An isoleucine, flanked on its helix by serines and threonines, marks the middle of this site on an anti-sigma factor antagonist from an unclassified Aureispira.

Target sequence: MTSFIQLIFNMAYSFSKKNDIQILHVDNLLNPLDNQEIIRAVEDKIQENFCEFIVDLDQMDFMNSSGLTFLISILTRSRNAGGDVAIANLSENIKKILLVTRLNSAFSIYENIEDALMFFEKENKDS

Starting 84-residue minibinder: MSVQEELKELKKEVEEFIKKYEEDAKKNEEFKVLLDIAKEAYKDVVKYINNKKKSKKSKEFFVKLERIKLKLIRMSLEELKAQQ

This is the structural model for those sequences.
């Protein structure tokens, strides 16, 4: 049902789930109006008691100030709920943007989703 | 400067930011959304000021991130103004 609705509206994001971790797949974060809809969807997941997120950027090759604002907002929402955010599948361009803006140390960054999942498994066992 | 003083300074920064751009937010939906993100940041700052369970490091990290976010919102607002 949700996937069918997303196809009808040509939505730029989707969620998948692994255990208690939500994986947010996005294809662009350039428009602040569209980004606000995604933030509300994350807030809905938090209301459902998911506070650990992986943001999958596999489909993105560029990020602007609105996209960076989105990443910080998601991190803030997640941390307010007791969770954290990891980022996976970064292009080289986005890695450079995070470095220049000094956001590279704010996020746990992984080559792929599987490595990000292992990060959350280690955090939960060590806590 | 203590982390509580930093949070109170950040609160003032966000208040002044919101006031500066309130008229721009009336111009279109993108300006309004960007200012709404700053308004949510204001609520978060107040929450962090009042939260005794949050560590000093957690509060310092939050202040750092929210200042970066405010700068990014300003950049987005100025880019939109240049397109007008």
């Amino acid at each position: 049902m949700t996937s069918f609705i997303q196809l009808i509206f040509n939505m730029a994001y989707s969620f998948s789930k692994k255990n208690d971790i939500q994986i947010l797949h996005v294809d662009n974060l350039l428009n602040p109006l569209d980004n606000q809809e995604i933030i509300r969807a994350v807030e809905d997941k938090i209301q459902e008691n998911f506070c650990e997120f992986i943001v999958d950027l596999d489909q993105m090759d560029f990020m602007n100030s609105s996209g960076l604002t989105f990443l910080i907002s998601i991190l803030t929402r997640s941390r307010n709920a007791g969770g954290d955010v990891a980022i996976a599948n970064l292009s080289e361009n986005i890695k450079k943007i995070l470095l220049v803006t000094r956001l590279n140390s704010a996020f746990s960054i992984y080559e792929n989703i599987e490595d990000a999942l292992m990060f959350f498994e280690k955090e939960n066992k060590d806590s | 400067m203590s982390v509580q003083e930093e949070l109170k300074e950040l609160k003032k920064e966000v208040e002044e930011f919101i006031k500066k751009y309130e008229e721009d937010a009336k111009k279109n939906e993108e300006f309004k959304v960007l200012l709404d993100i700053a308004k949510e940041a204001y609520k978060d700052v107040v929450k962090y000021i009042n939260n005794k369970k949050k560590s000093k490091k957690s509060k310092e990290f939050f202040v750092k991130l929210e200042r970066i976010k405010l700068k990014l919102i300003r950049m987005s607002l100025e880019e939109l103004k240049a397109q007008q």

The binder's second and third helices lie against the site. All structures are predicted, and each outcome comes from comparing computed interfaces rather than from measurement. Every variant is built on the best design so far.

The first variant combines K47E and F61Y. Binder Lys47 has no lasting contact, while Phe61 rests against target Leu75, Arg79 and Ala106. All told, the variant is predicted to bind more weakly. The binder shifts position, and neither new residue engages the target. The added hydroxyl may suit this largely nonpolar patch poorly, though the charge reversal could also contribute.

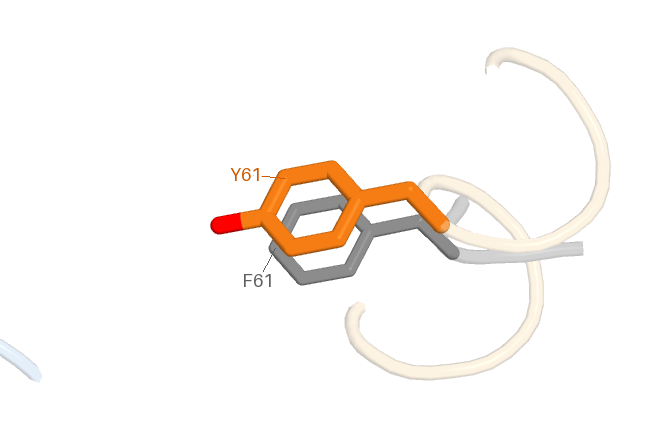
F61Y, with the old binder laid onto the new pose: old side chain gray, new one orange, and target residues, blue elsewhere, too distant to draw. In every panel, a dashed line is a polar contact in that particular model; a bond that most other predictions lack is treated as absent in the text.

Next, F61Y comes with M75I, replacing a methionine that grazes target Ser65. The predicted verdict is greatly reduced binding. No reliable complex emerges. Suspicion falls on the tyrosine common to both variants, although it is never tested alone.

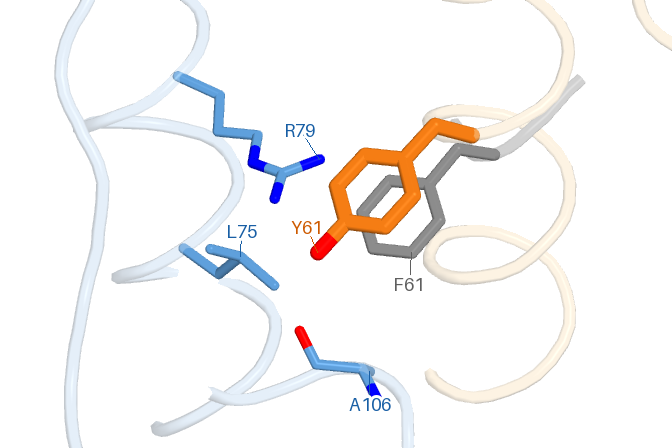
F61Y laid onto the earlier pose, with target Leu75, Arg79 and Ala106.

V33A trims a valine touching target Pro32, Leu33 and Gln36, while K47H replaces the unengaged lysine. The binder is now expected to bind more readily, and both replacements are kept. Ala33 retains the same partners, His47 has no steady one, and binder Glu30 trades contact with target Leu33 for a hydrogen bond to Asn31. The smaller side chain may let the helix settle, but neither replacement is isolated.

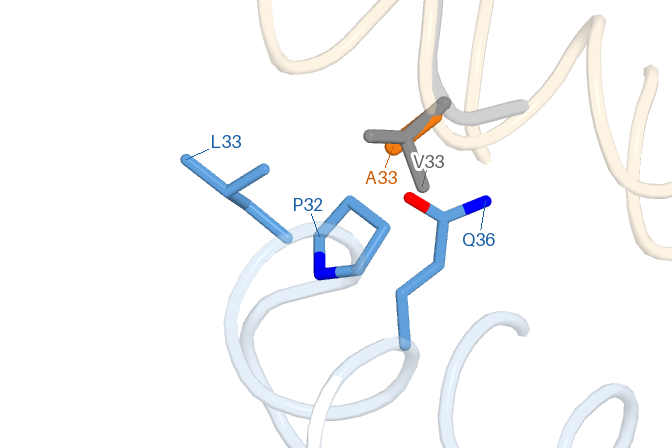
V33A with target Pro32, Leu33 and Gln36.

A41Q changes an alanine with no regular partner, and K69I replaces a lysine that lies against target Thr69 and Ile72 and hydrogen-bonds to Ser73. All told, this variant is computed to bind far more weakly. Its placement is too uncertain for contacts to explain why.

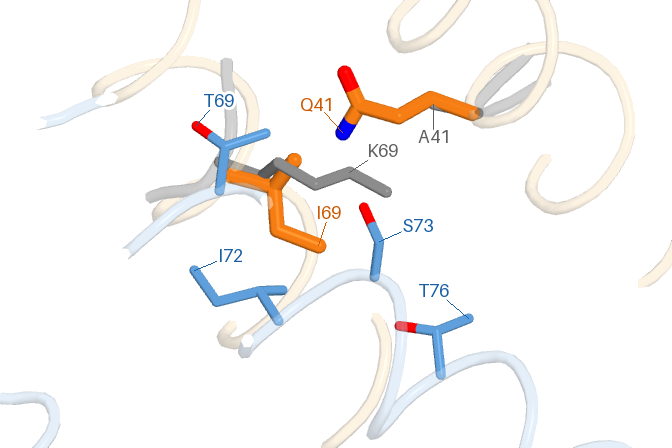
K69I and A41Q laid onto the earlier pose, with target Thr69, Ile72, Ser73 and Thr76.

K69I is then paired with K20E, at a first-helix position lacking steady target contact. The modelled verdict is sharply reduced binding. Ile69 still meets target Thr69 and Ile72, and binder Leu65 also reaches Ile72, but the bond to target Ser73 disappears, a plausible cost in this setting.

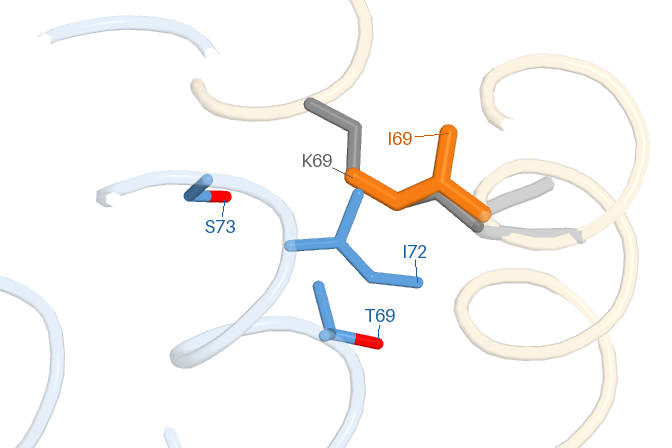
K69I with target Thr69, Ile72 and Ser73.

With K69I alone, the binder is predicted to bind much less readily. Besides the Ser73 bond, it loses the salt bridge from its Asp44 to target Arg77 and the hydrogen bond from its Glu66 to target Thr76. Here the replacement is harmful by itself, apparently unsettling polar contacts beyond its own.

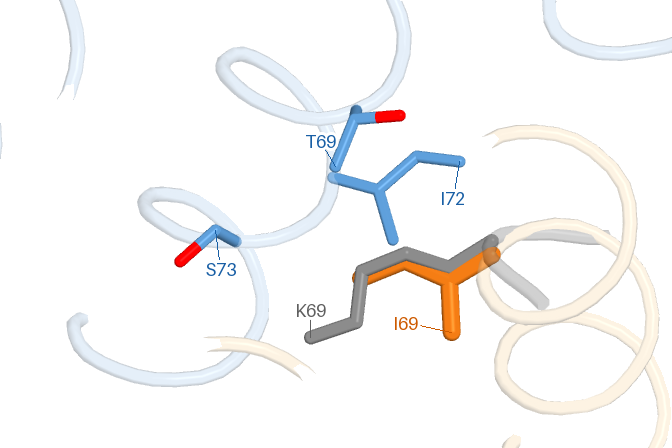
K69I alone, with target Thr69, Ile72 and Ser73.

Y48F removes the hydroxyl of a tyrosine hydrogen-bonded to target Asn80, and L65N replaces a leucine resting on target Leu75. All told, predicted binding is weaker. Phe48 only brushes Asn80, and Asn65 skims target Ile72, Leu75 and Ala106. Either the missing bond or an amide among nonpolar groups could be responsible.

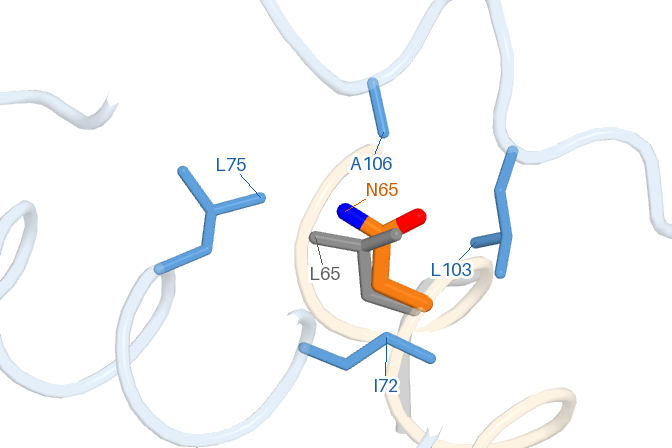
L65N with target Ile72, Leu75, Leu103 and Ala106.

L34V and I37L reshape side chains that touch target Pro32 and Thr69, respectively. The computed verdict is much reduced binding. Val34 keeps its partner, but Leu37 makes only glancing contact with target Ile39, Thr69 and Ser73, and binder Ser76 loses its bond to target Ser66. Both positions remain hydrophobic, so shape probably matters.

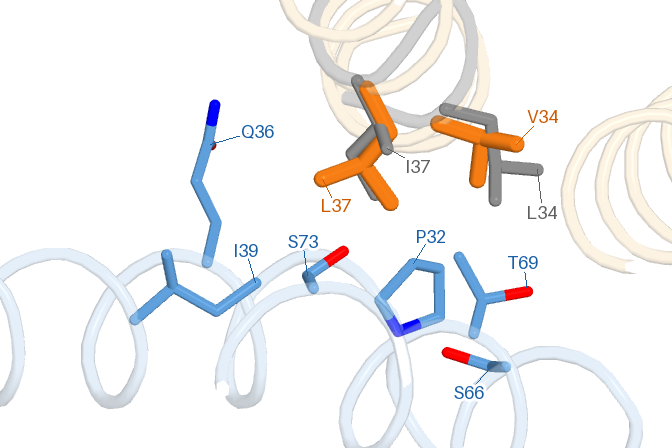
I37L and L34V with target Pro32, Gln36, Ile39, Ser66, Thr69 and Ser73.

A41Q and K56L both replace residues without lasting target contacts. The binder is now modelled to bind more readily, and the pair is carried forward. Neither new residue engages the target, although binder Leu65 gains contact with target Ala106. The contacts leave the improvement largely unexplained.

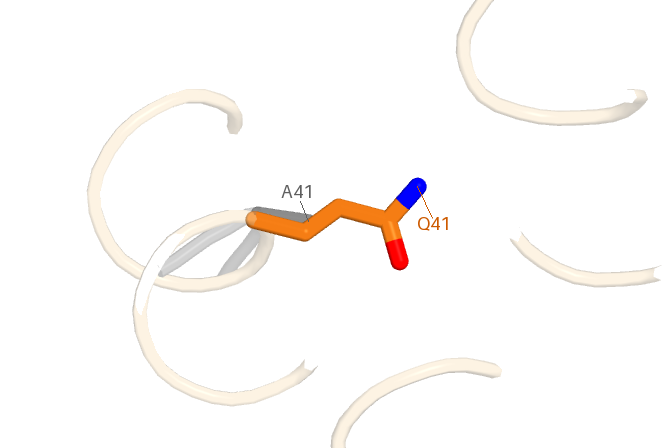
A41Q, with no target residue close enough to draw.

F61I removes the ring lying on target Leu75, Arg79 and Ala106, while E79Q neutralizes a glutamate just within reach of target Ser65. All told, the variant is predicted to bind about the same and is not kept. Gln79 still skirts Ser65, and Ile61 merely brushes Arg79, suggesting that the ring's contacts are dispensable here.

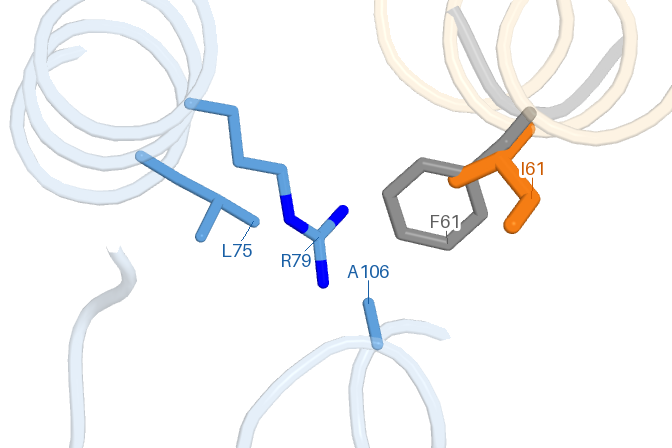
F61I with target Leu75, Arg79 and Ala106.

E30V replaces the glutamate bonded to target Asn31, and K69H the lysine bonded to target Ser73. The predicted verdict is reduced binding. His69 preserves the lysine's contacts and adds a hydrogen bond to the backbone of target Thr69. Val30 rests on target Pro32, and binder Leu65 moves from target Ala106 to Ile72. Losing the Asn31 bond may outweigh the gains, but the two effects cannot be separated.

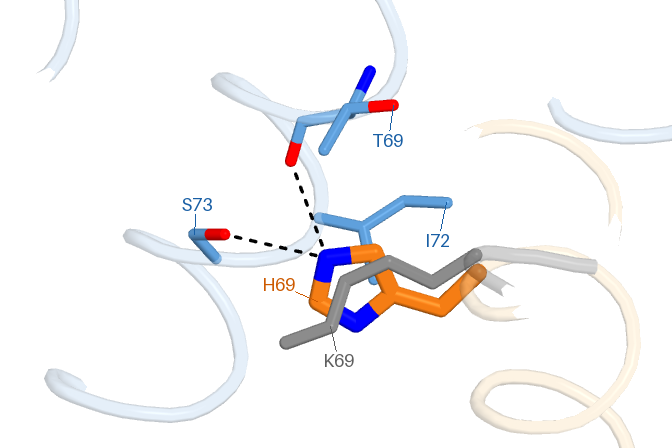
K69H with target Thr69, Ile72 and Ser73.

D44G removes the carboxylate paired with target Arg77. The binder is now expected to bind far less readily. Gly44 has no steady contact, binder Glu40 also loses its salt bridge to Arg77, and Glu66 its bond to target Thr76. A new bond from binder Lys54 to target Asn80 does not compensate. Lost charge pairing is the likely cause, perhaps compounded by glycine loosening the helix.

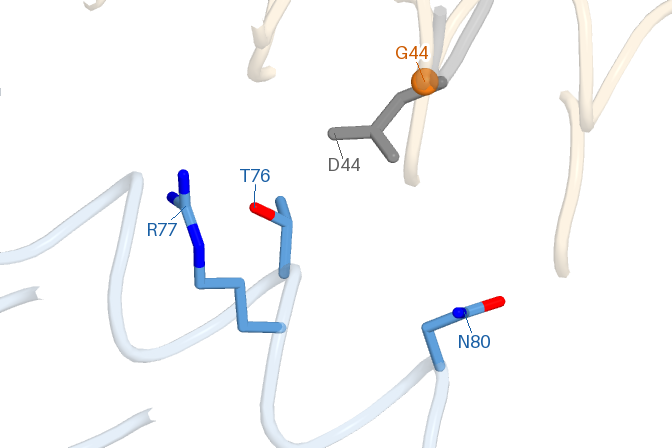
D44G with target Thr76, Arg77 and Asn80.

K69I is applied to the design now carrying Gln41 and Leu56, where the lysine still meets target Thr69, Ile72 and Ser73. All told, this variant is predicted to bind more strongly, and it becomes the best design so far. Ile69 lies against Thr69 and Ile72, binder Gln41 now touches and hydrogen-bonds to target Thr76, and binder Ile37 moves from target Thr69 to Ile39. These gains seem to outweigh losing the Ser73 bond, binder Glu40's bridge to Arg77 and Tyr48's bond to Asn80. Yet glutamine cannot be the whole explanation, since A41Q with K69I fares badly earlier. Only K56L separates those two designs, so it appears to act indirectly, perhaps through the seating of the third helix.

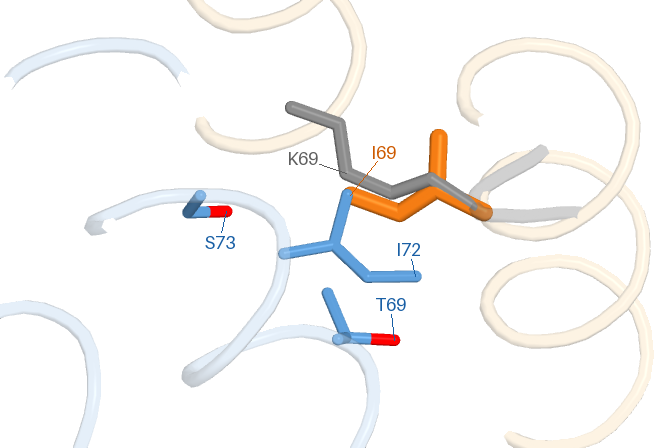
K69I beside target Thr69, Ile72 and Ser73.

I69Q replaces that isoleucine, and L72I alters a leucine touching target Ser65 and Leu68. The modelled verdict is greatly reduced binding. Gln69 hydrogen-bonds to target Ser73 and the Thr69 backbone, the binder's new Ile72 adds contact with Thr69, and polar links to target Arg77 and Asn80 return. However, binder Gln41 leaves Thr76 and Ile37 leaves Ile39, suggesting that extra hydrogen bonds cannot make up for a disturbed fit.

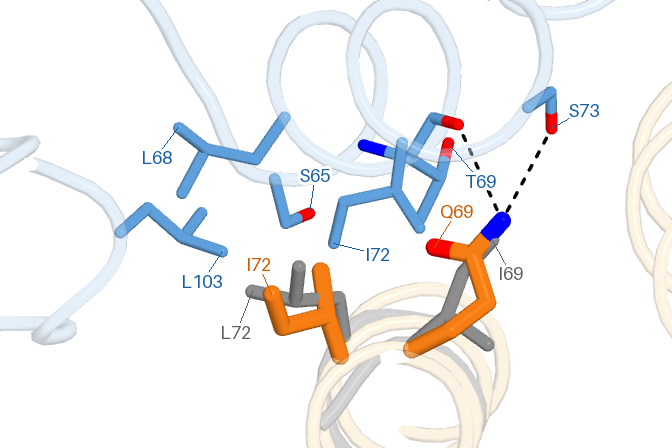
L72I and I69Q with target Ser65, Leu68, Thr69, Ile72, Ser73 and Leu103.

L72N and I73T put polar groups where binder Leu72 meets target Ser65 and Leu68, and binder Ile73 meets target Thr69. The binder is now computed to bind far less readily. No dependable arrangement is found, plausibly because too much nonpolar surface is gone.

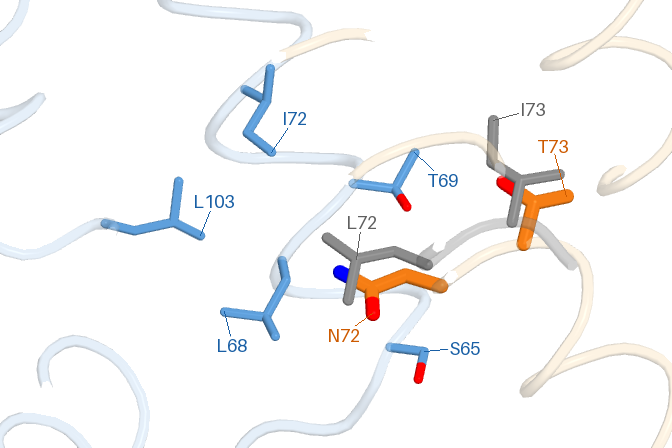
L72N and I73T laid onto the earlier pose, with target Ser65, Leu68, Thr69, Ile72 and Leu103.

E29L replaces a glutamate lying on target Leu33, while I69V shortens the isoleucine spanning target Thr69 and Ile72. All told, predicted binding is far weaker. Leu29 keeps its partner, but Val69 reaches only Ile72, and binder Gln41 loses target Thr76. Although some earlier contacts return, valine may be too short to sustain the fit; E29L could share the blame.

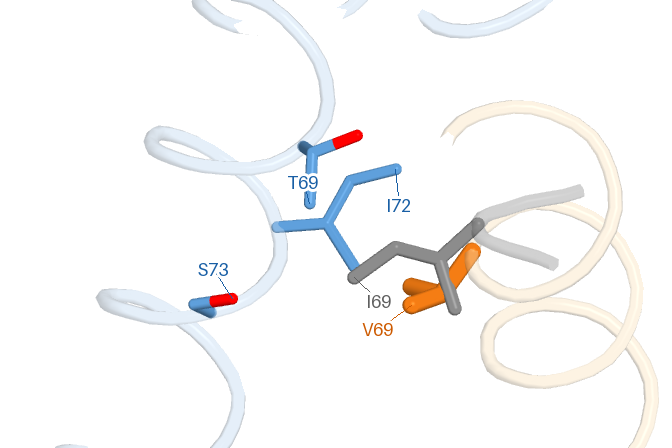
I69V with target Thr69, Ile72 and Ser73.

The best design overall carries V33A, A41Q, K47H, K56L and K69I. Its interface is confidently modelled, and it is predicted to bind far better than the starting design.

Final sequence: MSVQEELKELKKEVEEFIKKYEEDAKKNEEFKALLDIAKEQYKDVVHYINNKKKSLKSKEFFVKLERIILKLIRMSLEELKAQQ

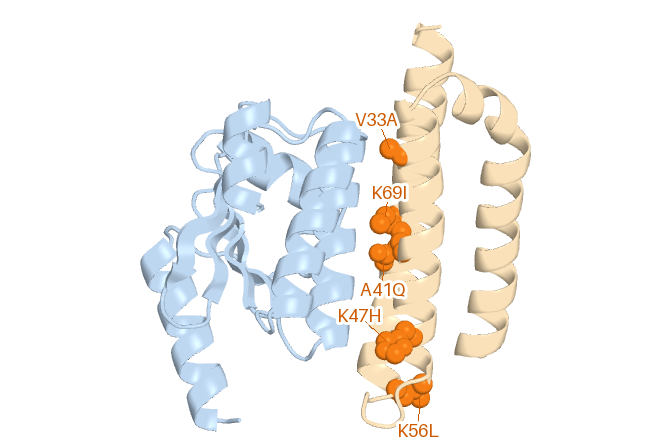
The final complex, with the target pale blue, the binder pale orange and side chains that differ from the start as orange spheres.

The predictions favor a closely fitted aliphatic centre: binder Leu65 and Ile69 against target Ile72, binder Leu72 against target Leu68, and binder Ile73 against target Thr69. Alongside it, a small Ala33 with nonpolar Leu34 and Ile37 suits the target stretch from Pro32 to Ile39. Around these, they favor polar partners, above all Asp44 for target Arg77, with Gln41 for target Thr76, Glu30 for target Asn31 and Ser76 for target Ser65 and Ser66.

They disfavor glycine at binder position 44 and, on the evidence of paired replacements, tyrosine at 61, polar residues at 65, 72 and 73, and altered branching or length at 34, 37 and 72. Position 69 depends on its surroundings: lysine is preferred to isoleucine until both Gln41 and Leu56 are present, so a replacement disfavored in one design can merit another test once the rest of the binder has changed.